Mutational analysis of a minibinder against a Sphingomonas RelE/ParE family toxin

The target was a RelE/ParE family toxin from a type II toxin-antitoxin system of an unclassified Sphingomonas. The site lay mainly on helices and an adjoining strand, where arginines and lysines were interspersed with nonpolar side chains.

Target sequence: MRKLRLSAVASADLRDIRQHSKTIFGAKVALDYMNGFRSVFGLLRERPLAGTVEEGLGQEVRKFSYRSHAVYYRFEDDVIDVIRILHHAQNARAQIGARQ

Starting binder, 83 residues: QTEEEDIELLKDALFEVLIENNLSFDVAEKVAKKEAKKLYKKNFKNLSEKDKEKLIKKFGKDIIKFLKKEEKKNGKFNIDLIQ

In silico complex, binder last:
């Protein structure tokens, strides 16, 4: 299986999502949502080109949407690097530092 | 919210610390499952969310140090623990 890495910032994104979901909707909803992210990571390890290329976010950044969030990642040298996990209301260009 | 749900959320949090520290995906899942219940014991429930986060990070890093030490000692390379 391909290697998947989670940046420190992306790890913090997941932690914030879990805490927010647990606070608002309770543990059972948060668990279900986080299990879905694990399924997305598994999918990306098998199909690293599944996300769409996001022009304007920097070199080779791909986006894979899952429910209210999107996983932003790069795929290089058979490694998936998860950069950020952002809610669809967040500005990805501001959070990832893309030119516009 | 049950003890089982709390342990599962702790497992998820520990998993994330492990892969942040470059443990392989499959090993991190197995280790987090094994170790989360152990971490949950003894007043974890009563800690502030900030203190829980600190403890999870420390415990995960201690696990990584232990695994690196065991890998060197045993010469095992059939599981990619780091990267």
């Amino acid at each position: 299986m391909r290697k998947l890495r989670l940046s420190a910032v992306a790890s913090a994104d997941l932690r914030d999502i879990r805490q927010h979901s647990k606070t608002i909707f309770g543990a059972k909803v948060a668990l279900d949502y986080m299990n879905g992210f694990r399924s997305v990571f598994g999918l990306l390890r098998e199909r690293p080109l599944a996300g769409t290329v996001e022009e304007g976010l920097g070199q080779e950044v791909r986006k894979f949407s899952y429910r209210s969030h999107a996983v932003y990642y790069r795929f290089e040298d058979d490694v998936i690097d998860v950069i950020r996990i952002l809610h669809h209301a967040q500005n990805a260009r501001a959070q990832i530092g893309a030119r516009q | 919210q049950t003890e089982e749900e709390d342990i599962e959320l702790l497992k998820d949090a520990l998993f994330e610390v492990l892969i942040e520290n470059n443990l392989s995906f499959d090993v991190a899942e197995k280790v987090a499952k094994k170790e989360a219940k152990k971490l949950y014991k003894k007043n974890f429930k009563n800690l502030s969310e900030k203190d829980k986060e600190k403890l999870i990070k420390k415990f995960g890093k201690d696990i990584i140090k232990f695994l690196k030490k065991e890998e060197k000692k045993n010469g095992k390379f059939n599981i990619d623990l780091i990267q």

All structures and binding effects described here were predicted by computation, not measured. Each step mutated the template, meaning the best design up to that point, and was compared with it.

Step 1. Binder Ile19 was changed to Glu and Phe25 to Met. Ile19, in helix 1, had rested on target Leu6, and Phe25, in helix 2, on target Phe41 and Arg45. Once these mutations were introduced, the design became a weaker binder in the prediction and was set aside. It could not be placed reliably on the target. A charge beside leucine and the loss of an aromatic ring were both plausible causes.

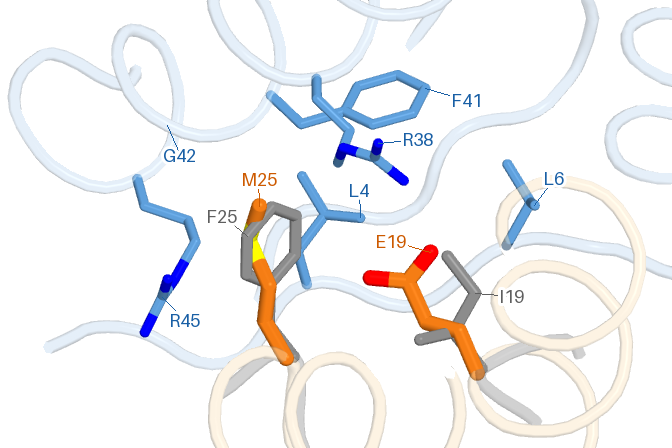
Ile19 to Glu and Phe25 to Met, overlaid on the template's pose near target Leu6, Phe41 and Arg45, with old side chains gray, new ones orange and target residues blue. The close-ups each come from a single predicted structure, whose polar contacts are dashed; the text goes by what most predictions agree on, which may be fewer bonds.

Step 2. Binder Glu16, in helix 1, was changed to Val. It had touched target Leu14 and formed a salt bridge with target Arg18. When valine was put in, predicted affinity fell, and the template was kept. No dependable binding arrangement emerged, possibly because valine cannot pair with arginine and is less suited to a helix.

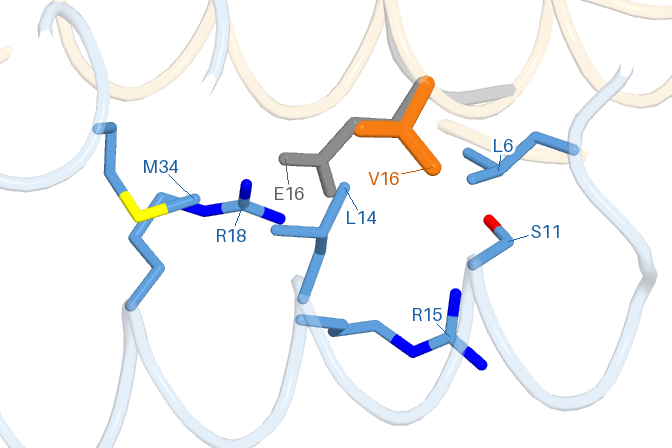
Glu16 to Val, overlaid on the template's pose near target Leu14 and Arg18.

Step 3. Binder Leu9 was changed to His and Asp26 to Lys. Leu9, in helix 1, had sat among target Arg18, Lys22, Ala27, Ala30 and Leu31, while Asp26, in helix 2, had paired with target Arg45. These mutations weakened modelled binding and were dropped. The variant's placement was uncertain. Histidine may have been too polar for the pocket, or lysine may have repelled the arginine.

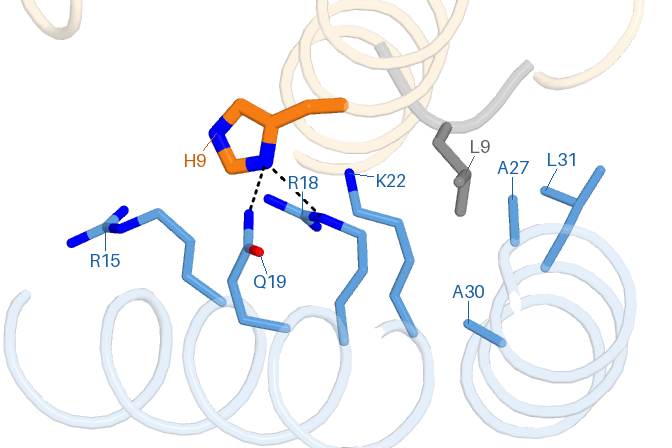
Leu9 to His among target Arg18, Lys22, Ala27 and Leu31.

Step 4. Binder Ala13 was changed to Ile and Ser24 to Phe. Ala13, in helix 1, had only grazed target Arg18, and Ser24, in a loop, had made no lasting contact. Considered together, the mutations tended to worsen predicted binding, so the template stood. The complex was poorly defined, and the sparse original contacts did not explain the loss.

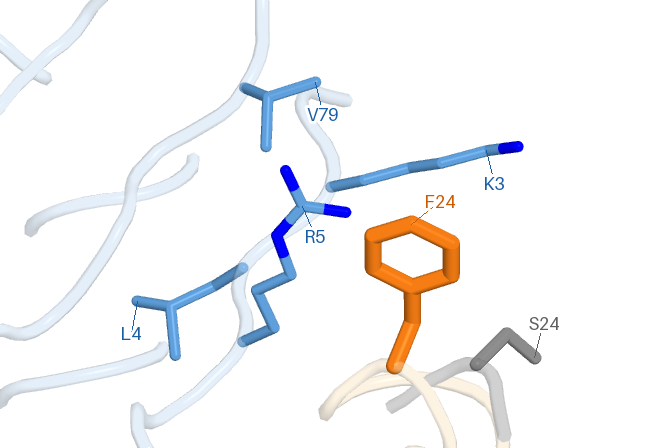
Ser24 to Phe near target Lys3, Leu4 and Arg5.

Step 5. Binder Glu20 was changed to Gln and Asp80 to Tyr. Glu20, in helix 1, had touched target Ala8 and hydrogen-bonded to target Ser11; the loop residue Asp80 had no regular partner on the target. With both introduced, the design was expected to bind more weakly and was discarded. Its contacts could not be assigned. Each mutation removed a negative charge, perhaps reducing attraction to the basic site.

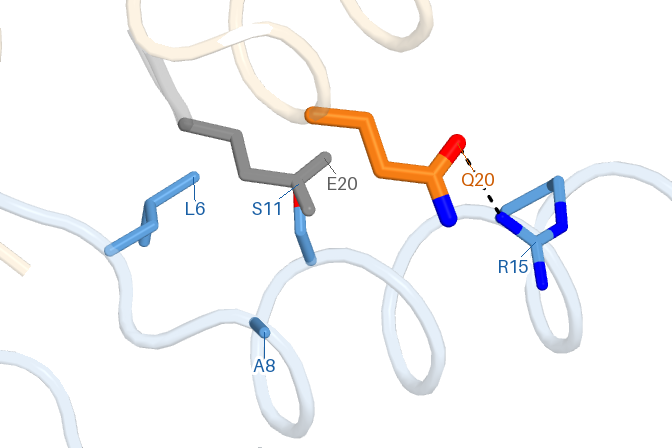
Glu20 to Gln near target Ala8 and Ser11.

Step 6. Binder Glu16 was changed to Phe and Lys57 to Tyr. Glu16 had engaged target Leu14 and Arg18, and Lys57, in helix 3, had lain near the like charge of target Arg15. When the aromatic residues went in, computed affinity dropped, and neither was retained. No reliable complex was obtained. As in step 2, loss of the Glu16 salt bridge was a likely cause, although the tyrosine may have contributed.

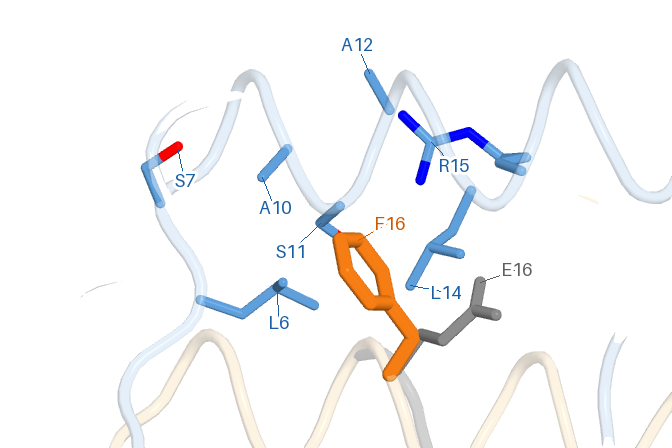
Glu16 to Phe, overlaid on the template's pose near target Ser11, Leu14 and Arg15.

Step 7. Binder Glu20 was changed to Lys and Asp26 to Pro. The former had contacted target Ala8 and Ser11, the latter target Arg45. The pair weakened predicted binding and was rejected. The binder's position was unresolved. Added positive charge, a lost salt bridge or distortion of helix 2 by proline could each have been responsible.

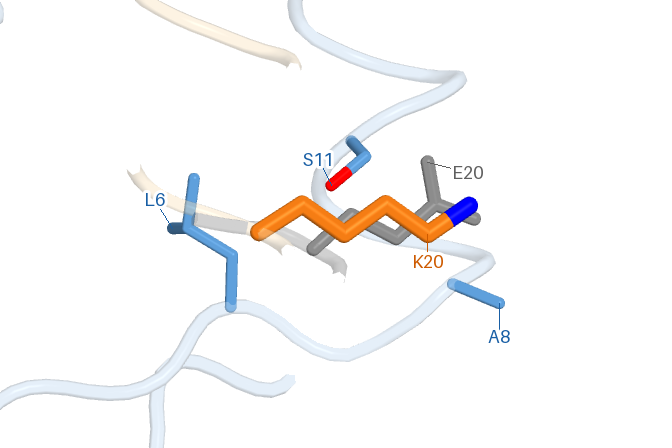
Glu20 to Lys near target Leu6, Ala8 and Ser11.

Step 8. Binder Ile19, which had rested on target Leu6, was changed to Leu. Taken alone, this mutation greatly improved predicted binding, and the variant became the template. Leu19 reached target Leu4 as well as Leu6. Elsewhere, binder Asp12 gained a salt bridge with target Arg18, and binder Glu49 lost its hydrogen bond to target Gln19. Leucine branches farther from the backbone than isoleucine, which probably suited both the binder's helix and the nonpolar face of the target's strand.

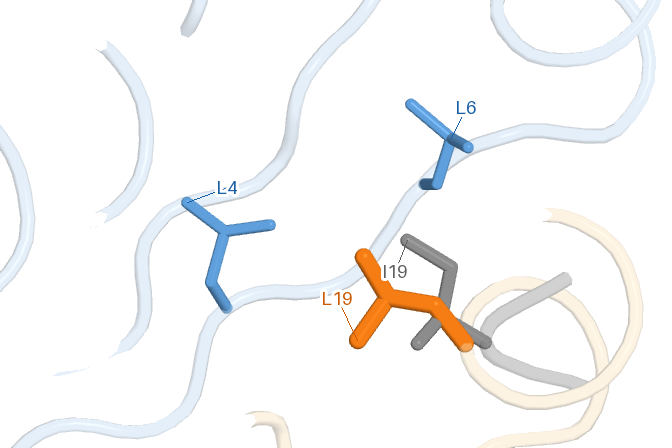
Ile19 to Leu beside target Leu4 and Leu6.

Step 9. Binder Phe25, which had lain against target Phe41 and Arg45, was changed to Gln. Once glutamine was introduced, the design became a far weaker binder in the model and was abandoned. No trustworthy placement remained. The patch apparently needed a large nonpolar ring, a reading also consistent with step 1.

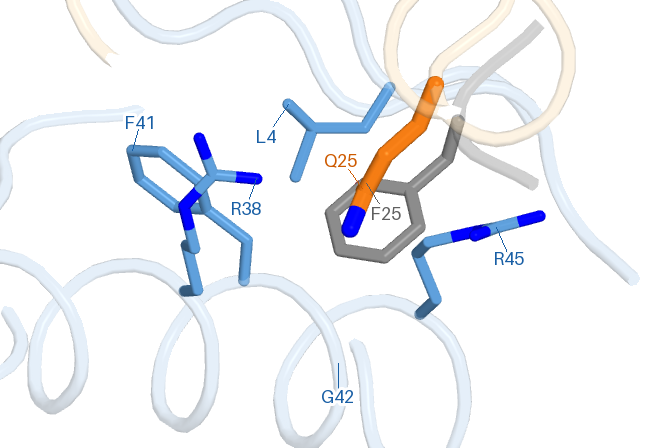
Phe25 to Gln near target Phe41, Gly42 and Arg45.

Step 10. Binder Asp12 was changed to Phe and Glu29 to Trp. Asp12, in helix 1, had formed salt bridges with target Arg18 and Arg38 and touched Met34; Glu29, in helix 2, had also paired with Arg38. When both were put in, predicted affinity rose, and they were carried forward. Phe12 lay against target Leu31, Met34, Asn35 and Arg38, and Trp29 against Arg38. Binder Lys52 also no longer sat near the like charge of target Lys22. Broader packing seemingly outweighed the lost salt bridges, though neither mutation was tested alone.

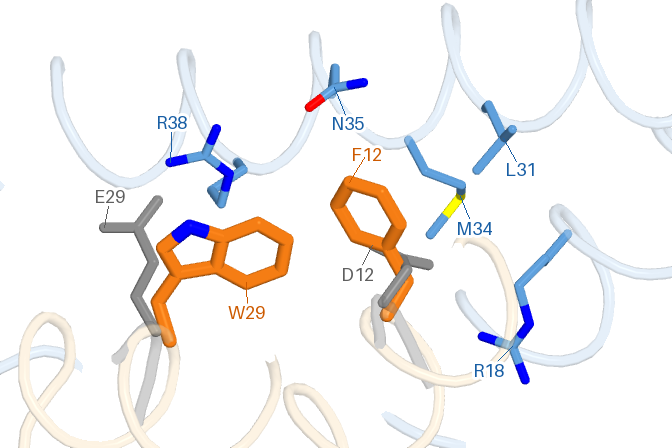
Asp12 to Phe and Glu29 to Trp near target Leu31, Met34, Asn35 and Arg38.

Step 11. Binder Leu9 was changed to Phe and Glu20 to Ser. In this template, Leu9 had touched target Arg18, Lys22, Ala27 and Leu31, and Glu20 target Ala8 and Ser11. The mutations strengthened modelled binding and entered the template. Phe9 kept leucine's partners and added target Ala30, while Ser20 met target Leu6 without the hydrogen bond to Ser11. The contact of binder Leu19 with target Leu4, evidently variable, reappeared. The ring may have filled the pocket more completely, but its effect could not be separated from serine's.

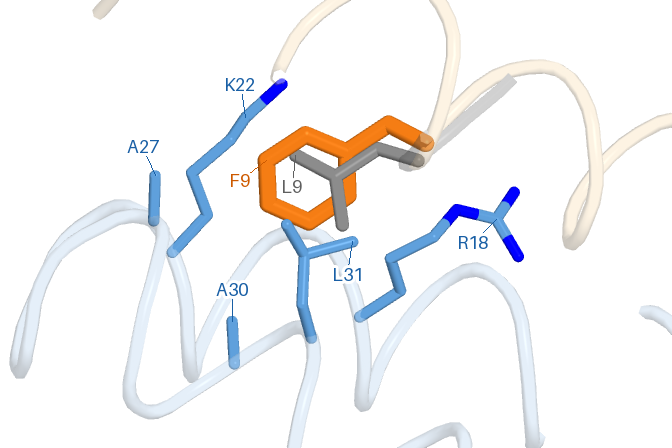
Leu9 to Phe among target Arg18, Lys22, Ala27, Ala30 and Leu31.

Step 12. Binder Lys57, still close to target Arg15, was changed to Glu. This charge reversal tended to leave predicted binding alone and was not adopted. Glu57 found no stable partner on the target, and the repulsion it relieved had presumably been minor.

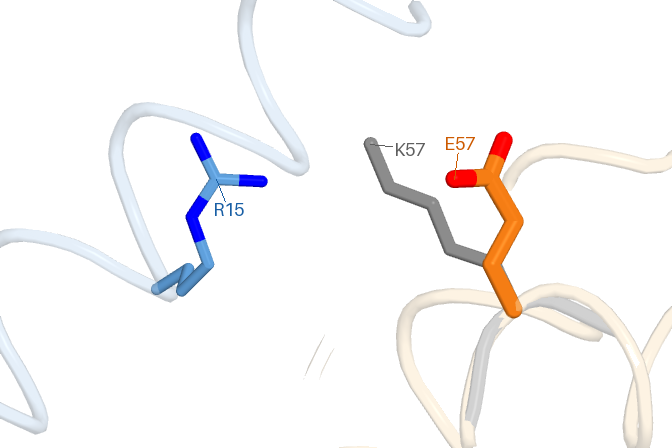
Lys57 to Glu near target Arg15.

Step 13. Binder Lys11, a helix 1 residue with no persistent target contact in the template, was changed to Ala. Once alanine was introduced, the design was predicted to bind neither more tightly nor more weakly, and the template stayed. Ala11 likewise lacked a partner. Binder Glu8 gained a hydrogen bond to target Asn35 and binder Glu16 a backbone hydrogen bond to target Ser11, while binder Leu19 and Ser20 lost touch with target Leu4 and Leu6, respectively. These shifts may have cancelled out.

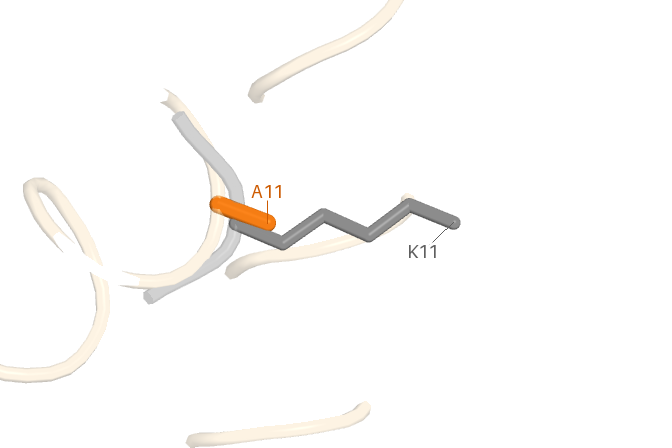
Lys11 to Ala, with no target residue close enough to be drawn.

Step 14. Binder Asp26, the salt-bridge partner of target Arg45, was changed to Glu. When the longer acid was put in, computed affinity held, and Asp26 was kept. Glu26 made the same bridge, suggesting that charge mattered more than length.

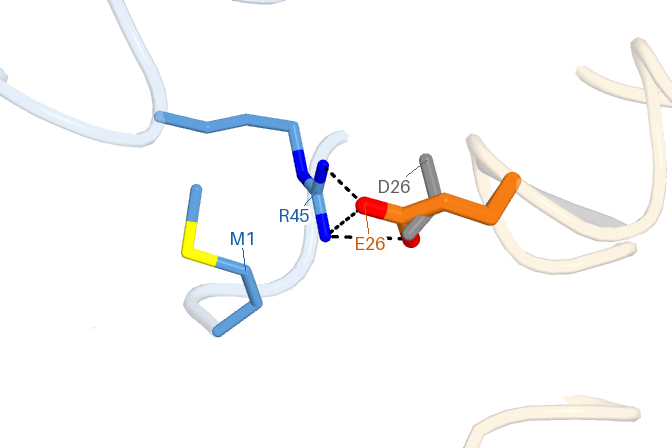
Asp26 to Glu near target Met1 and Arg45.

Step 15. Binder Phe12, which had covered target Leu31, Met34, Asn35 and Arg38, was changed to Leu. The mutation left predicted binding about as it was, and Phe12 remained. Leu12 retained only target Met34 and Asn35, while binder Leu19 gained contact with target Phe41. An aromatic ring therefore seemed dispensable at position 12.

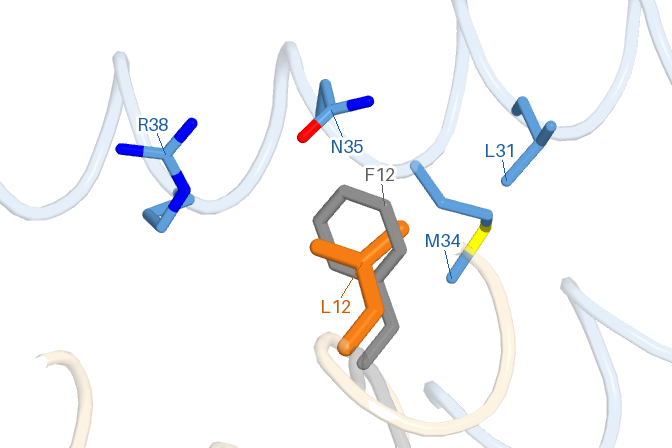
Phe12 to Leu near target Leu31, Met34, Asn35 and Arg38.

Step 16. Binder Glu8, which had leaned on target Leu31 from helix 1, was changed to Met. Considered against the template, this made little difference to modelled binding and was not taken up. Met8 touched the same leucine, so the contact probably relied on side-chain carbons that either residue could supply.

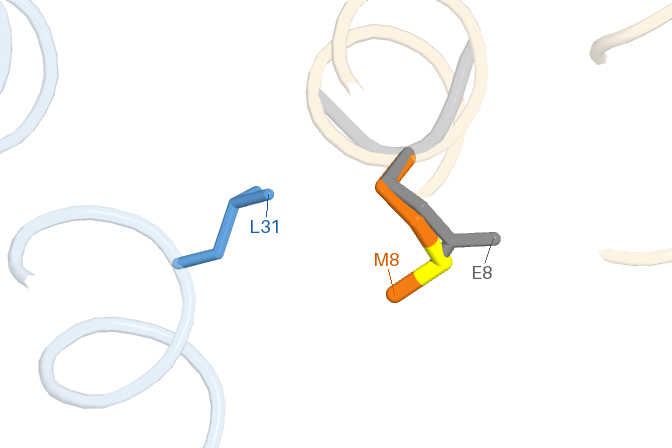
Glu8 to Met beside target Leu31.

Step 17. Binder Ala13 was changed to Tyr and Phe15 to Gln, both in helix 1. Ala13 had brushed target Arg18, and Phe15 had rested against target Arg38. Once both were introduced, the design became a much weaker binder in the prediction and was discarded. Its orientation on the target was undetermined. Crowding at position 13, which would also fit step 4, or loss of the ring against arginine may have been the cause.

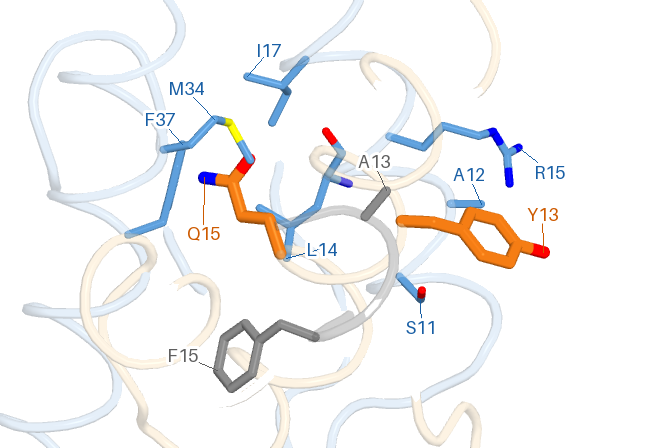
Ala13 to Tyr and Phe15 to Gln, overlaid on the template's pose near target Leu14, Arg15 and Met34.

The best design was the template from step 11, which was predicted to bind far better than the starting binder and had a confidently modelled interface. It carried Leu9 to Phe, Asp12 to Phe, Ile19 to Leu, Glu20 to Ser and Glu29 to Trp.

Final binder: QTEEEDIEFLKFALFEVLLSNNLSFDVAWKVAKKEAKKLYKKNFKNLSEKDKEKLIKKFGKDIIKFLKKEEKKNGKFNIDLIQ

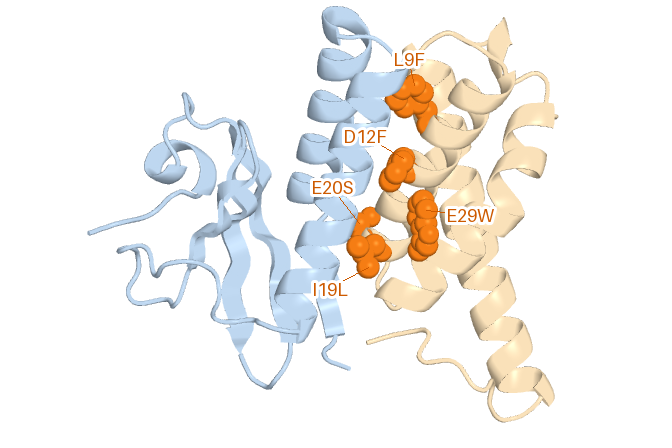
The final complex, with the target pale blue, the binder pale orange and side chains that differ from the start shown as orange spheres.

Overall, the predictions favored a nonpolar face on binder helices 1 and 2. Single mutations gave the clearest support to Leu19, against target Leu4 and Leu6, and Phe25, against target Phe41, Gly42 and Arg45. Paired mutations supported Phe9 in the pocket around target Ala27 and Ala30, Ser20 near target Leu6, Trp29 alongside Phe15 on target Arg38, and Phe12 over target Met34, where leucine served about as well. The favored design also kept acids opposite target arginines: Glu16 at Arg18, Asp26 (or Glu) at Arg45, and the untested Glu53 at Arg15. Binder positions 8, 11 and 57 tolerated the single mutations tried.

The predictions disfavored replacing binder Glu16 with a nonpolar residue or Phe25 with a polar one. Less certainly, because the mutations came in pairs, they argued against polar residues at binder positions 9, 15 and 19, bulk at 13, lysine at 20 or 26, and proline in helix 2.